The target is PTS sugar transporter subunit IIA from Eubacteriales.

Target sequence: MLTDILTKDVVRLDVEGLTTPEEVIHFSGQLLVNSGKVKETYIEKMEEAFHDLGPYMVMAPGIAMPHARPSGDVSEPCISFIRLKEPVSFHHPFNDPVRLVFALGGVENDSHLALLQELGKFLEDDNVRERLLTITSYGELEKLI

Starting binder sequence: MSELYKELKAEAEKLRKKLKGEARKKFEFLTDLFVKKFEEIEEEDDEDSDEKLEDLYYDFVDINVPLIILFNKDDVN

Computed backbone of the complex, before any changes:
């Protein structure tokens, strides 16, 4: 599943110039918009979720998984991945700062949940998390997924 | 407070008791985020509050709780 979703066009390594959670969420969501998988309103919902709840999406040390409930604004199951050159604080008391960001969207609630669970299984492996910090190309990412 | 609020608090307490150390503290932080927003929505009590409360409850129980267990499985009794 991840090999068909994490295509080269939605992956950016060593992204520069992002200093706030809102900028990070916007950039990672924009990759999904540019790929034709989500509407701009989905980015707005992810930003609103951060504003309303705080850093609920920072699930492990250095890792954020921005997401929102789909409502007709996601056309295909999708995930973007960015690695930040400079870490960004999401104001999480335990897991800050964030280096790895996986924004995701499911077409409906069931596929949304399935995507989150599959991504979580991938990321819970300590070896995978360490490797993601050191890869230098999409080809190296492709071998992990 | 609604029945969903009571269920949210009960589900959170069940998992909190099973967690230890830093994982328990991370879960308490996550729980506080959702409880605070739940209370805000109930206080607003507008025409779509019930739908928002259900969405928030299931986001917590079906998504966030399983993910925190997954990332902290060595600290679950």
């Amino acid at each position: 599943m991840l090999t068909d979703i994490l295509t080269k066009d939605v992956v950016r390594l060593d992204v520069e110039g992002l200093t706030t959670p809102e900028e990070v969420i916007h950039f990672s969501g924009q990759l999904l918009v540019n790929s034709g998988k989500v509407k701009e309103t989905y980015i707005e919902k992810m930003e609103e979720a951060f504003h309303d709840l705080g850093p609920y999406m920072v699930m492990a040390p250095g890792i954020a998984m921005p997401h929102a409930r789909p409502s007709g604004d996601v056309s295909e199951p999708c995930i973007s991945f960015i690695r930040l050159k400079e870490p960004v604080s999401f104001h999480h008391p335990f897991n800050d700062p964030v280096r790895l960001v996986f924004a995701l969207g499911g077409v409906e609630n069931d596929s949304h949940l399935a995507l989150l669970q599959e991504l979580g299984k991938f990321l819970e492996d300590d070896n995978v998390r360490e490797r993601l910090l050191t890869i230098t190309s999409y080809g190296e990412l492709e071998k992990l997924i | 407070m609604s029945e969903l609020y009571k269920e949210l608090k009960a589900e959170a307490e069940k998992l909190r008791k099973k967690l230890k150390g830093e994982a328990r503290k991370k879960f308490e932080f996550l729980t506080d985020l959702f409880v605070k927003k739940f209370e805000e929505i109930e206080e607003e009590d507008d025409e779509d509050s019930d739908e928002k409360l259900e969405d928030l409850y299931y986001d917590f129980v079906d998504i966030n709780v399983p993910l925190i267990i997954l990332f902290n499985k060595d600290d679950v009794n």

All structures and outcomes here are a model's predictions, and none was measured in a laboratory.

The first design made the binder mutations R16S/K25E/I63V. R16 had no lasting target contact, K25 rested on target F94, and I63 lay against target L113 and L116. Predicted affinity was essentially unchanged, so the starting sequence remained the baseline. E25 still met F94, while V63 kept target L116 and exchanged L113 for H67. Binder D55 and D59 lost their salt bridges to target R69 at no evident net cost.

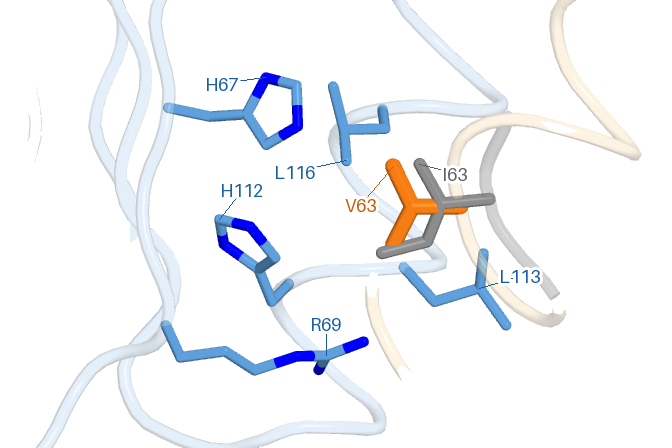
I63V near target H67, L113 and L116, with the old side chain gray, the new one orange and target residues blue. These views use one predicted model apiece and draw its polar contacts as dashes; some don't hold up in repeat predictions, and the text doesn't count them.

In F34G/Y58H, the original F34 touched target L53, and Y58 only grazed target R69. This design scored below the baseline. H58 grazed R69 much as tyrosine had, but G34 made no stable contact, and binder L33 lost target Y56. Glycine removes a hydrophobic side chain and tends to destabilize helices, making it the likelier cause.

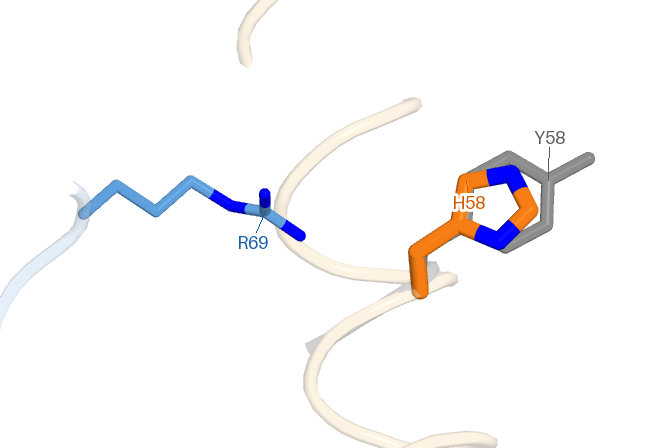
Y58H beside target R69.

F34S/F71L again replaced the ring on target L53, along with F71, a binder loop residue nestled among target M59, A60, M65, G120, L123 and E124. Predicted affinity decreased sharply. S34 left L53, and L71 lost target M65 and E124 while gaining a backbone hydrogen bond to target R129. Reduced nonpolar packing may explain the result, though neither mutation was isolated.

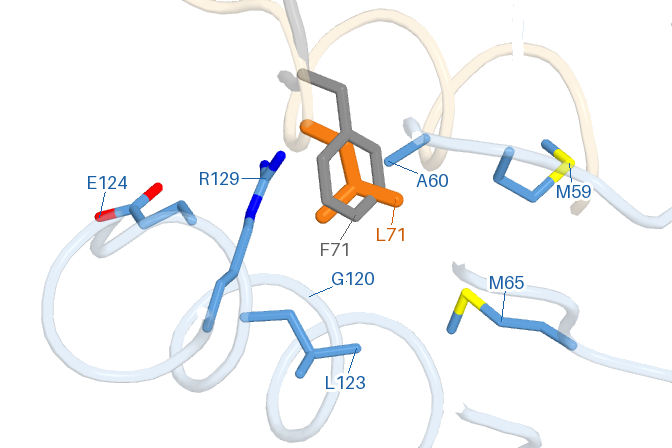
F71L among target M59, A60, M65, G120, L123, E124 and R129.

Next came K25E/I41V, at one residue lying on target F94 and another with no persistent target contact. The predicted effect was neutral. E25 stayed on F94 despite the reversed charge, suggesting that this contact uses the side chain's carbon stem more than its tip. V41 remained uninvolved.

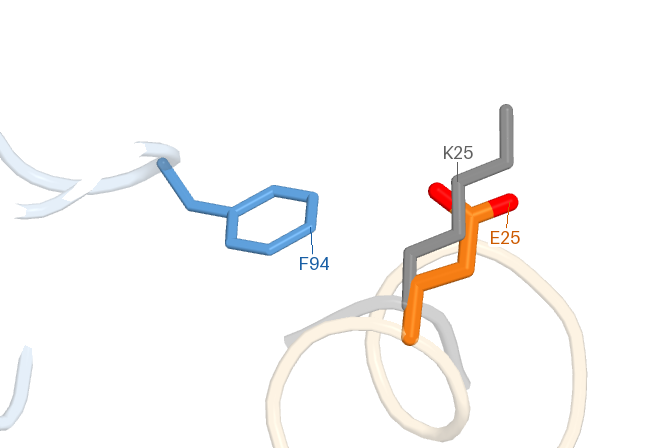
K25E next to target F94.

L33Y/F34V/L67V altered hydrophobic residues on both interface helices: L33 touched target P55 and Y56, F34 target L53, and L67 target M59. It was a much poorer predicted binder. Y33 met only target G54, and V34 lost its contact, whereas V67 kept M59 and added target L116. The loss of fit against target residues 53 to 56 was a plausible cause.

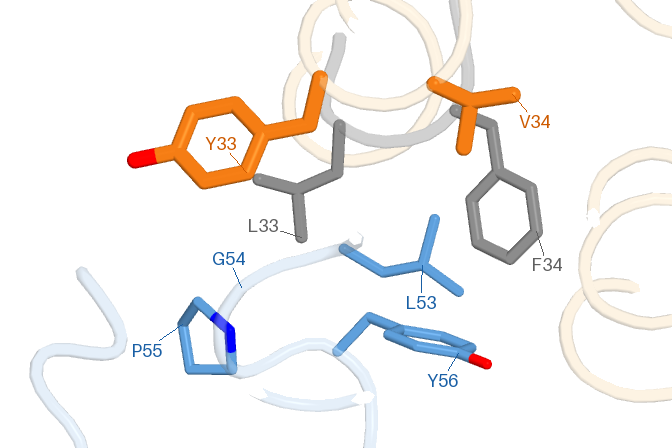
L33Y/F34V facing target L53, G54, P55 and Y56.

K25F/D55K changed the lysine on target F94 and an aspartate that held target R69 through a salt bridge and a backbone hydrogen bond. The design scored level with the baseline. F25 stayed on F94, and K55 still leaned on R69 without either polar bond. That salt bridge seemed dispensable, perhaps because water competes well for exposed charges.

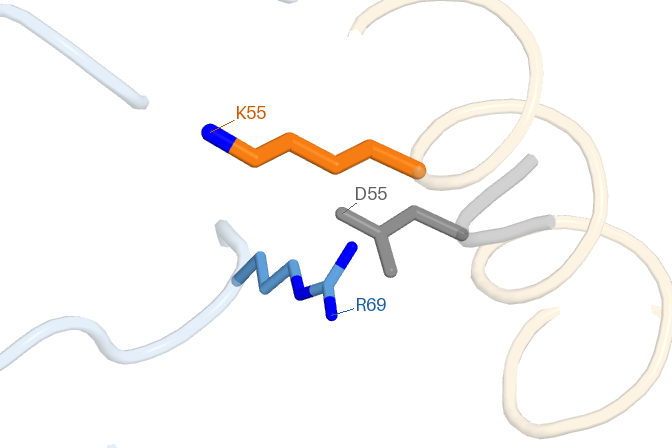
D55K beside target R69.

With E22L/L70A, the residues replaced had touched target F94 and target G120, K121 and E124, respectively. Predicted affinity hardly moved. L22 kept F94, while A70 only brushed the target. New contacts elsewhere, including a hydrogen bond from binder N64 to target H67, may have offset the smaller side chain.

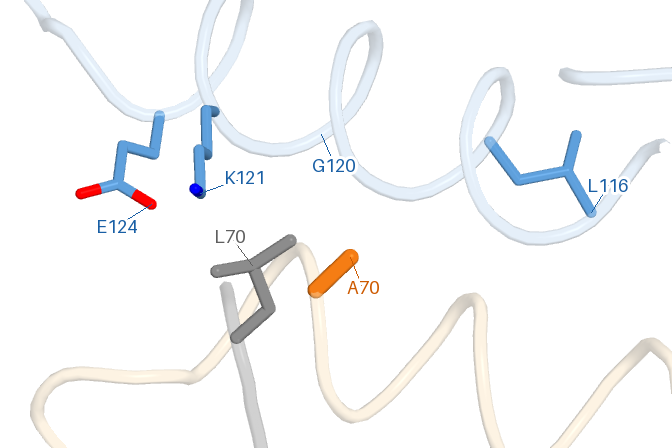
L70A near target L116, G120, K121 and E124.

The next design was K26Y/F29I/N64L. K26 had lain on target F94 and hydrogen bonded to target N95, F29 had contacted target P55, H92 and P93, and N64 had skimmed target Y56 and M59. The predicted effect was strongly negative. The model could not place this binder reliably, so no new contacts could be read. Disrupted packing on the target's loop at 92 to 95 is one possible explanation.

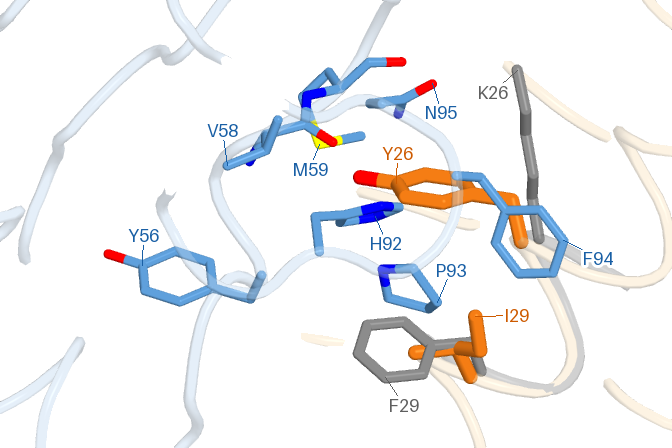
K26Y/F29I laid onto the baseline's pose, near target Y56, M59, H92, P93, F94 and N95.

K37Q/D59E changed two salt-bridging residues. K37 paired with target D52 and also touched L53, while D59 paired with target R69. Predicted affinity increased, and this design became the baseline. Q37 kept both neighbors without the salt bridge, and E59 reached target Y56 and hydrogen bonded to target H67. Binder F34 also gained target Y56, and binder Y58 bonded to the backbone of target N109. Glutamate's extra reach may have helped the helix settle, although the two mutations cannot be separated.

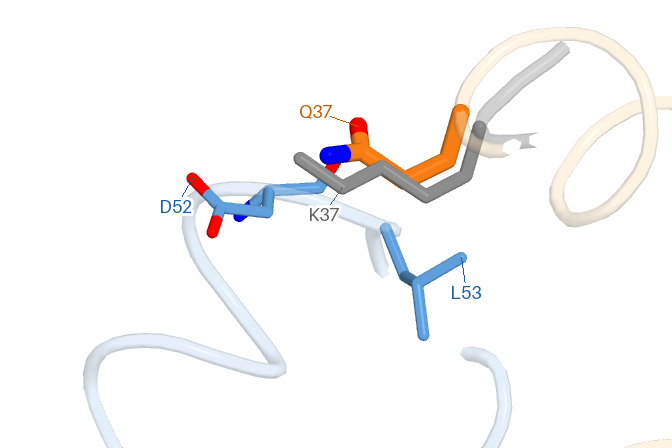
K37Q beside target D52 and L53.

On this background, I63K/F71L replaced the isoleucine on target L113 and L116 and the ring in the target pocket around M59, M65 and L123. The pair was predicted to diminish binding. K63 left both leucines for target H67 and a hydrogen bond to the backbone of target A68, while L71 covered less of the pocket. A charged side chain probably suited the leucine patch poorly.

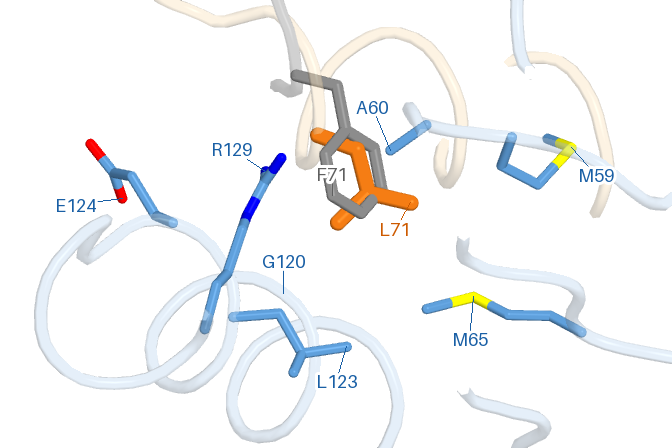
F71L near target M59, A60, M65, G120, L123 and E124.

L33Y/F71Y put tyrosines where L33 had touched target L53, P55 and Y56 and where F71 had filled its pocket. The design scored far below the baseline. Y33 hydrogen bonded to the backbone of target L53 and G54 but lost Y56, and Y71 retained only target A60 and G120. Binder K26 also lost its bond to target N95. The new hydrogen bonds apparently could not make up for poorer packing.

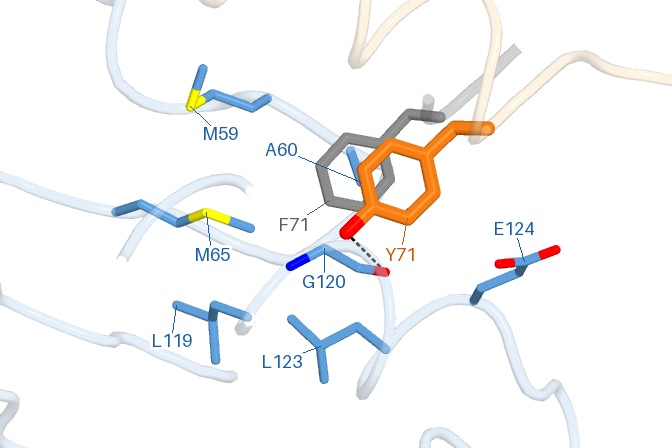
F71Y near target M59, A60, M65, G120 and L123.

K26Q/F34L/F71S changed the lysine on target F94 and N95, the ring on target L53 and Y56, and the pocket phenylalanine. Predicted affinity fell steeply. The binder shifted, with Q26 preserving the lysine's contacts, L34 keeping only L53, and S71 holding nothing steadily. Removing both aromatic side chains offered a more visible explanation than the change at 26.

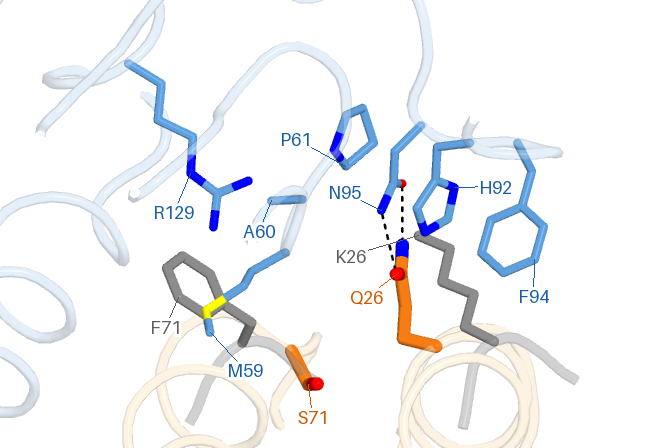
K26Q/F71S with target M59, A60, F94, N95 and R129.

In K26L/I63S, the outgoing residues contacted target F94 and N95 and target L113 and L116, respectively. The result was a far poorer predicted binder. L26 touched target M59 and F94 but could not hydrogen bond to N95, and S63 traded the leucines for a hydrogen bond to target H112. Either a nonpolar residue at a polar contact or the reverse could have been costly.

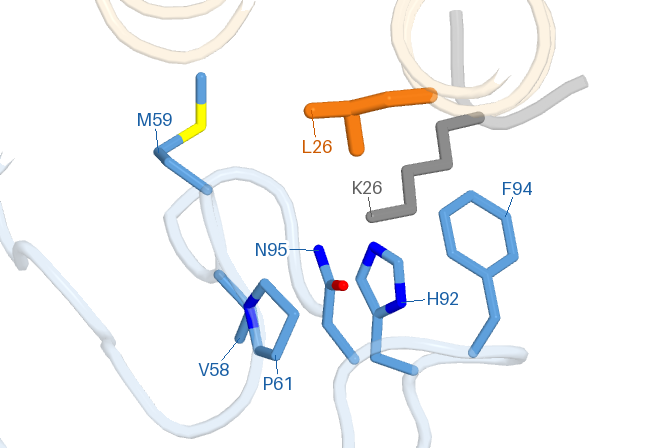
K26L near target M59, F94 and N95.

I63A/F71L shrank the side chains on the target's leucine patch and in its M59 pocket while keeping both nonpolar. Predicted affinity stayed about the same, and the baseline was retained. The binder moved: A63 merely grazed target M59 and L71 had no stable contact, but binder D62 and V65 reached target L116 and L113. This repacking may have compensated, so neither I63 nor F71 appeared indispensable.

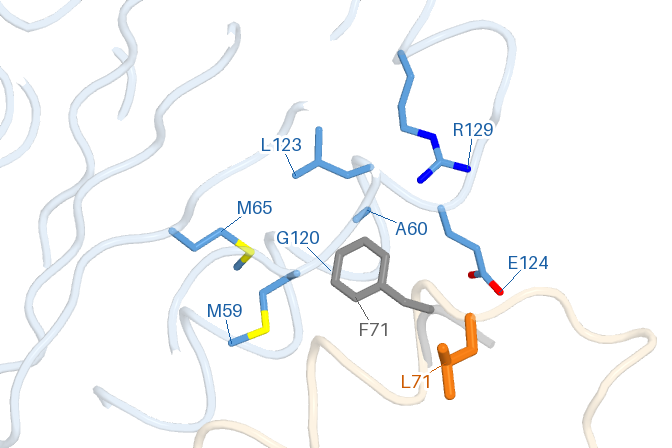
F71L with target M59, M65, G120, L123 and R129.

Y58E/V65A/P66V altered the binder's third helix. Y58 had touched target R69, N109 and H112 and bonded to the N109 backbone, V65 had no regular contact, and P66 just reached target Q117. The predicted effect was positive, making this the new baseline. In a shifted pose, E58 formed a salt bridge with R69 and a hydrogen bond to N109, A65 brushed Q117, and V66 packed against target M59, L116 and Q117. Binder E59 also engaged target R69 and H112. Better charge pairing and the removal of a helix-disrupting proline may both have contributed.

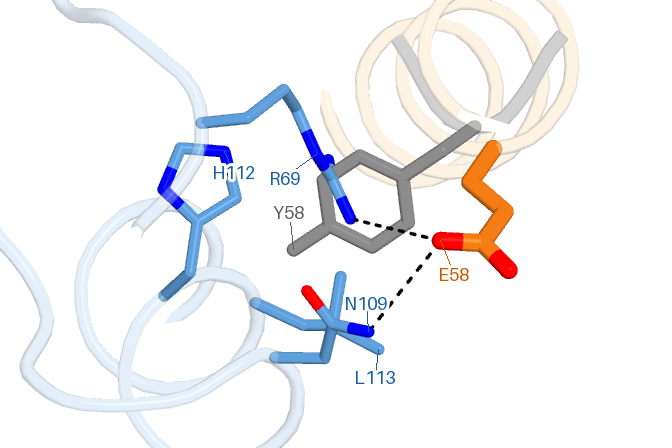
Y58E among target R69, N109, H112 and L113.

E7K/K25E/F29Y followed. E7 had no consistent target contact, K25 lay on target F94, and F29 met target P55, H92 and P93. The design scored on a par with the baseline and was not kept. K7 stayed uninvolved, E25 kept F94, and Y29 preserved the ring's contacts while adding F94. This site seemed to have room for a hydroxyl.

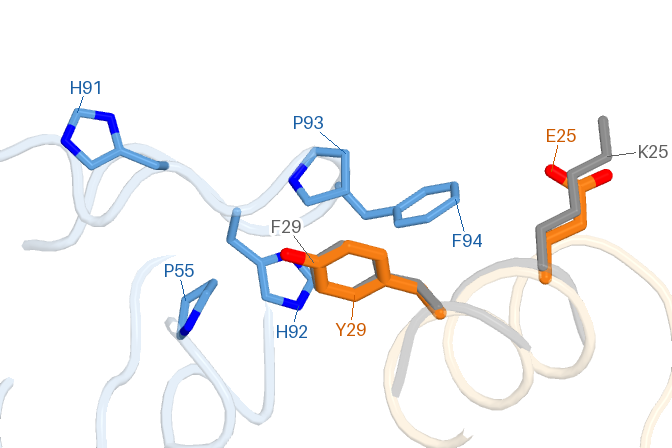
F29Y/K25E near target P55, H92, P93 and F94.

K26W/D62P/I63V replaced the lysine on target F94 and N95, an aspartate bridging target R69 and touching L113, and an isoleucine now resting on target Y56 and M59. These mutations were predicted to diminish binding greatly. W26 moved to target M59 and P61, touching N95 without a hydrogen bond, and V63 kept only M59. P62 met target L116 but lost the salt bridge, and binder E59 lost its bonds to target R69 and H112. Proline may have distorted the helix, although the bulky tryptophan was also suspect.

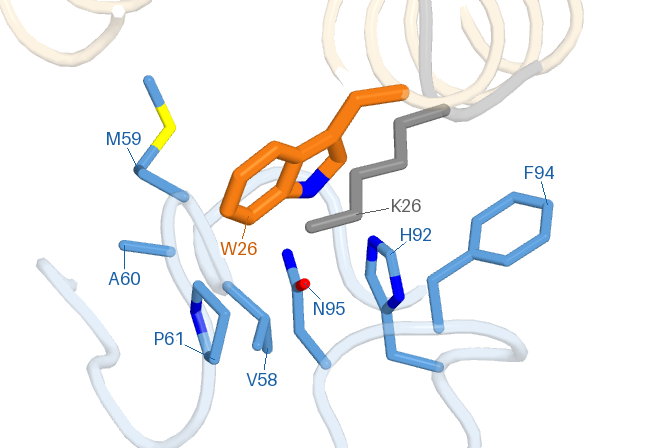
K26W near target M59, P61, F94 and N95.

The best design overall combined K37Q/D59E with Y58E/V65A/P66V. It was a far better predicted binder than the start, with a confidently modelled interface.

Final binder sequence: MSELYKELKAEAEKLRKKLKGEARKKFEFLTDLFVKQFEEIEEEDDEDSDEKLEDLYEEFVDINAVLIILFNKDDVN

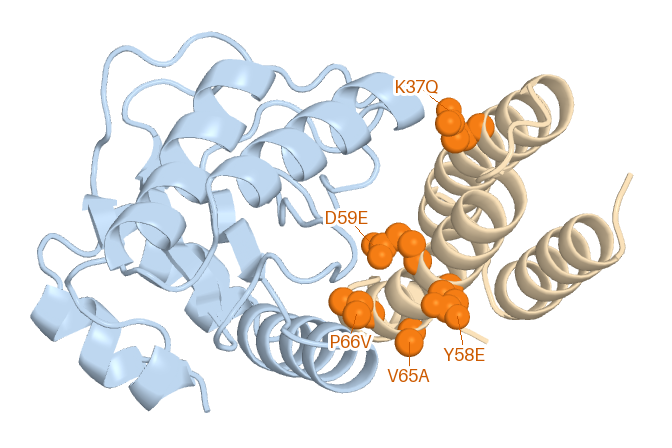
The final complex, with the target pale blue, the binder pale orange and the side chains that differ from the start as orange spheres.

The predictions favor two helices carrying complementary sets of contacts. On the binder's second helix, they favor L33 and F34 against target L53, P55 and Y56, an aromatic ring at 29 against target P55, H92 and P93, and K26 at target F94 and N95. Every design that replaced K26, L33 or F34 scored lower, though each carried other mutations. Glutamine sufficed at 37, and position 25 accepted varied chemistry.

On the third helix, the predictions favor acidic residues at 58, 59 and 62 around target R69, with hydrogen bonds to target H67, N109 and H112. Beyond these, they favor nonpolar side chains at 63, 66, 67 and 70, gathered around target M59 and reaching Y56, L116 and L123. F71 filled a pocket in earlier poses but was not among the final contacts. The changes to avoid, judging from these combined mutations, are smaller residues at 34, tyrosine at 33, polar residues at 63 or 71, and proline at 62.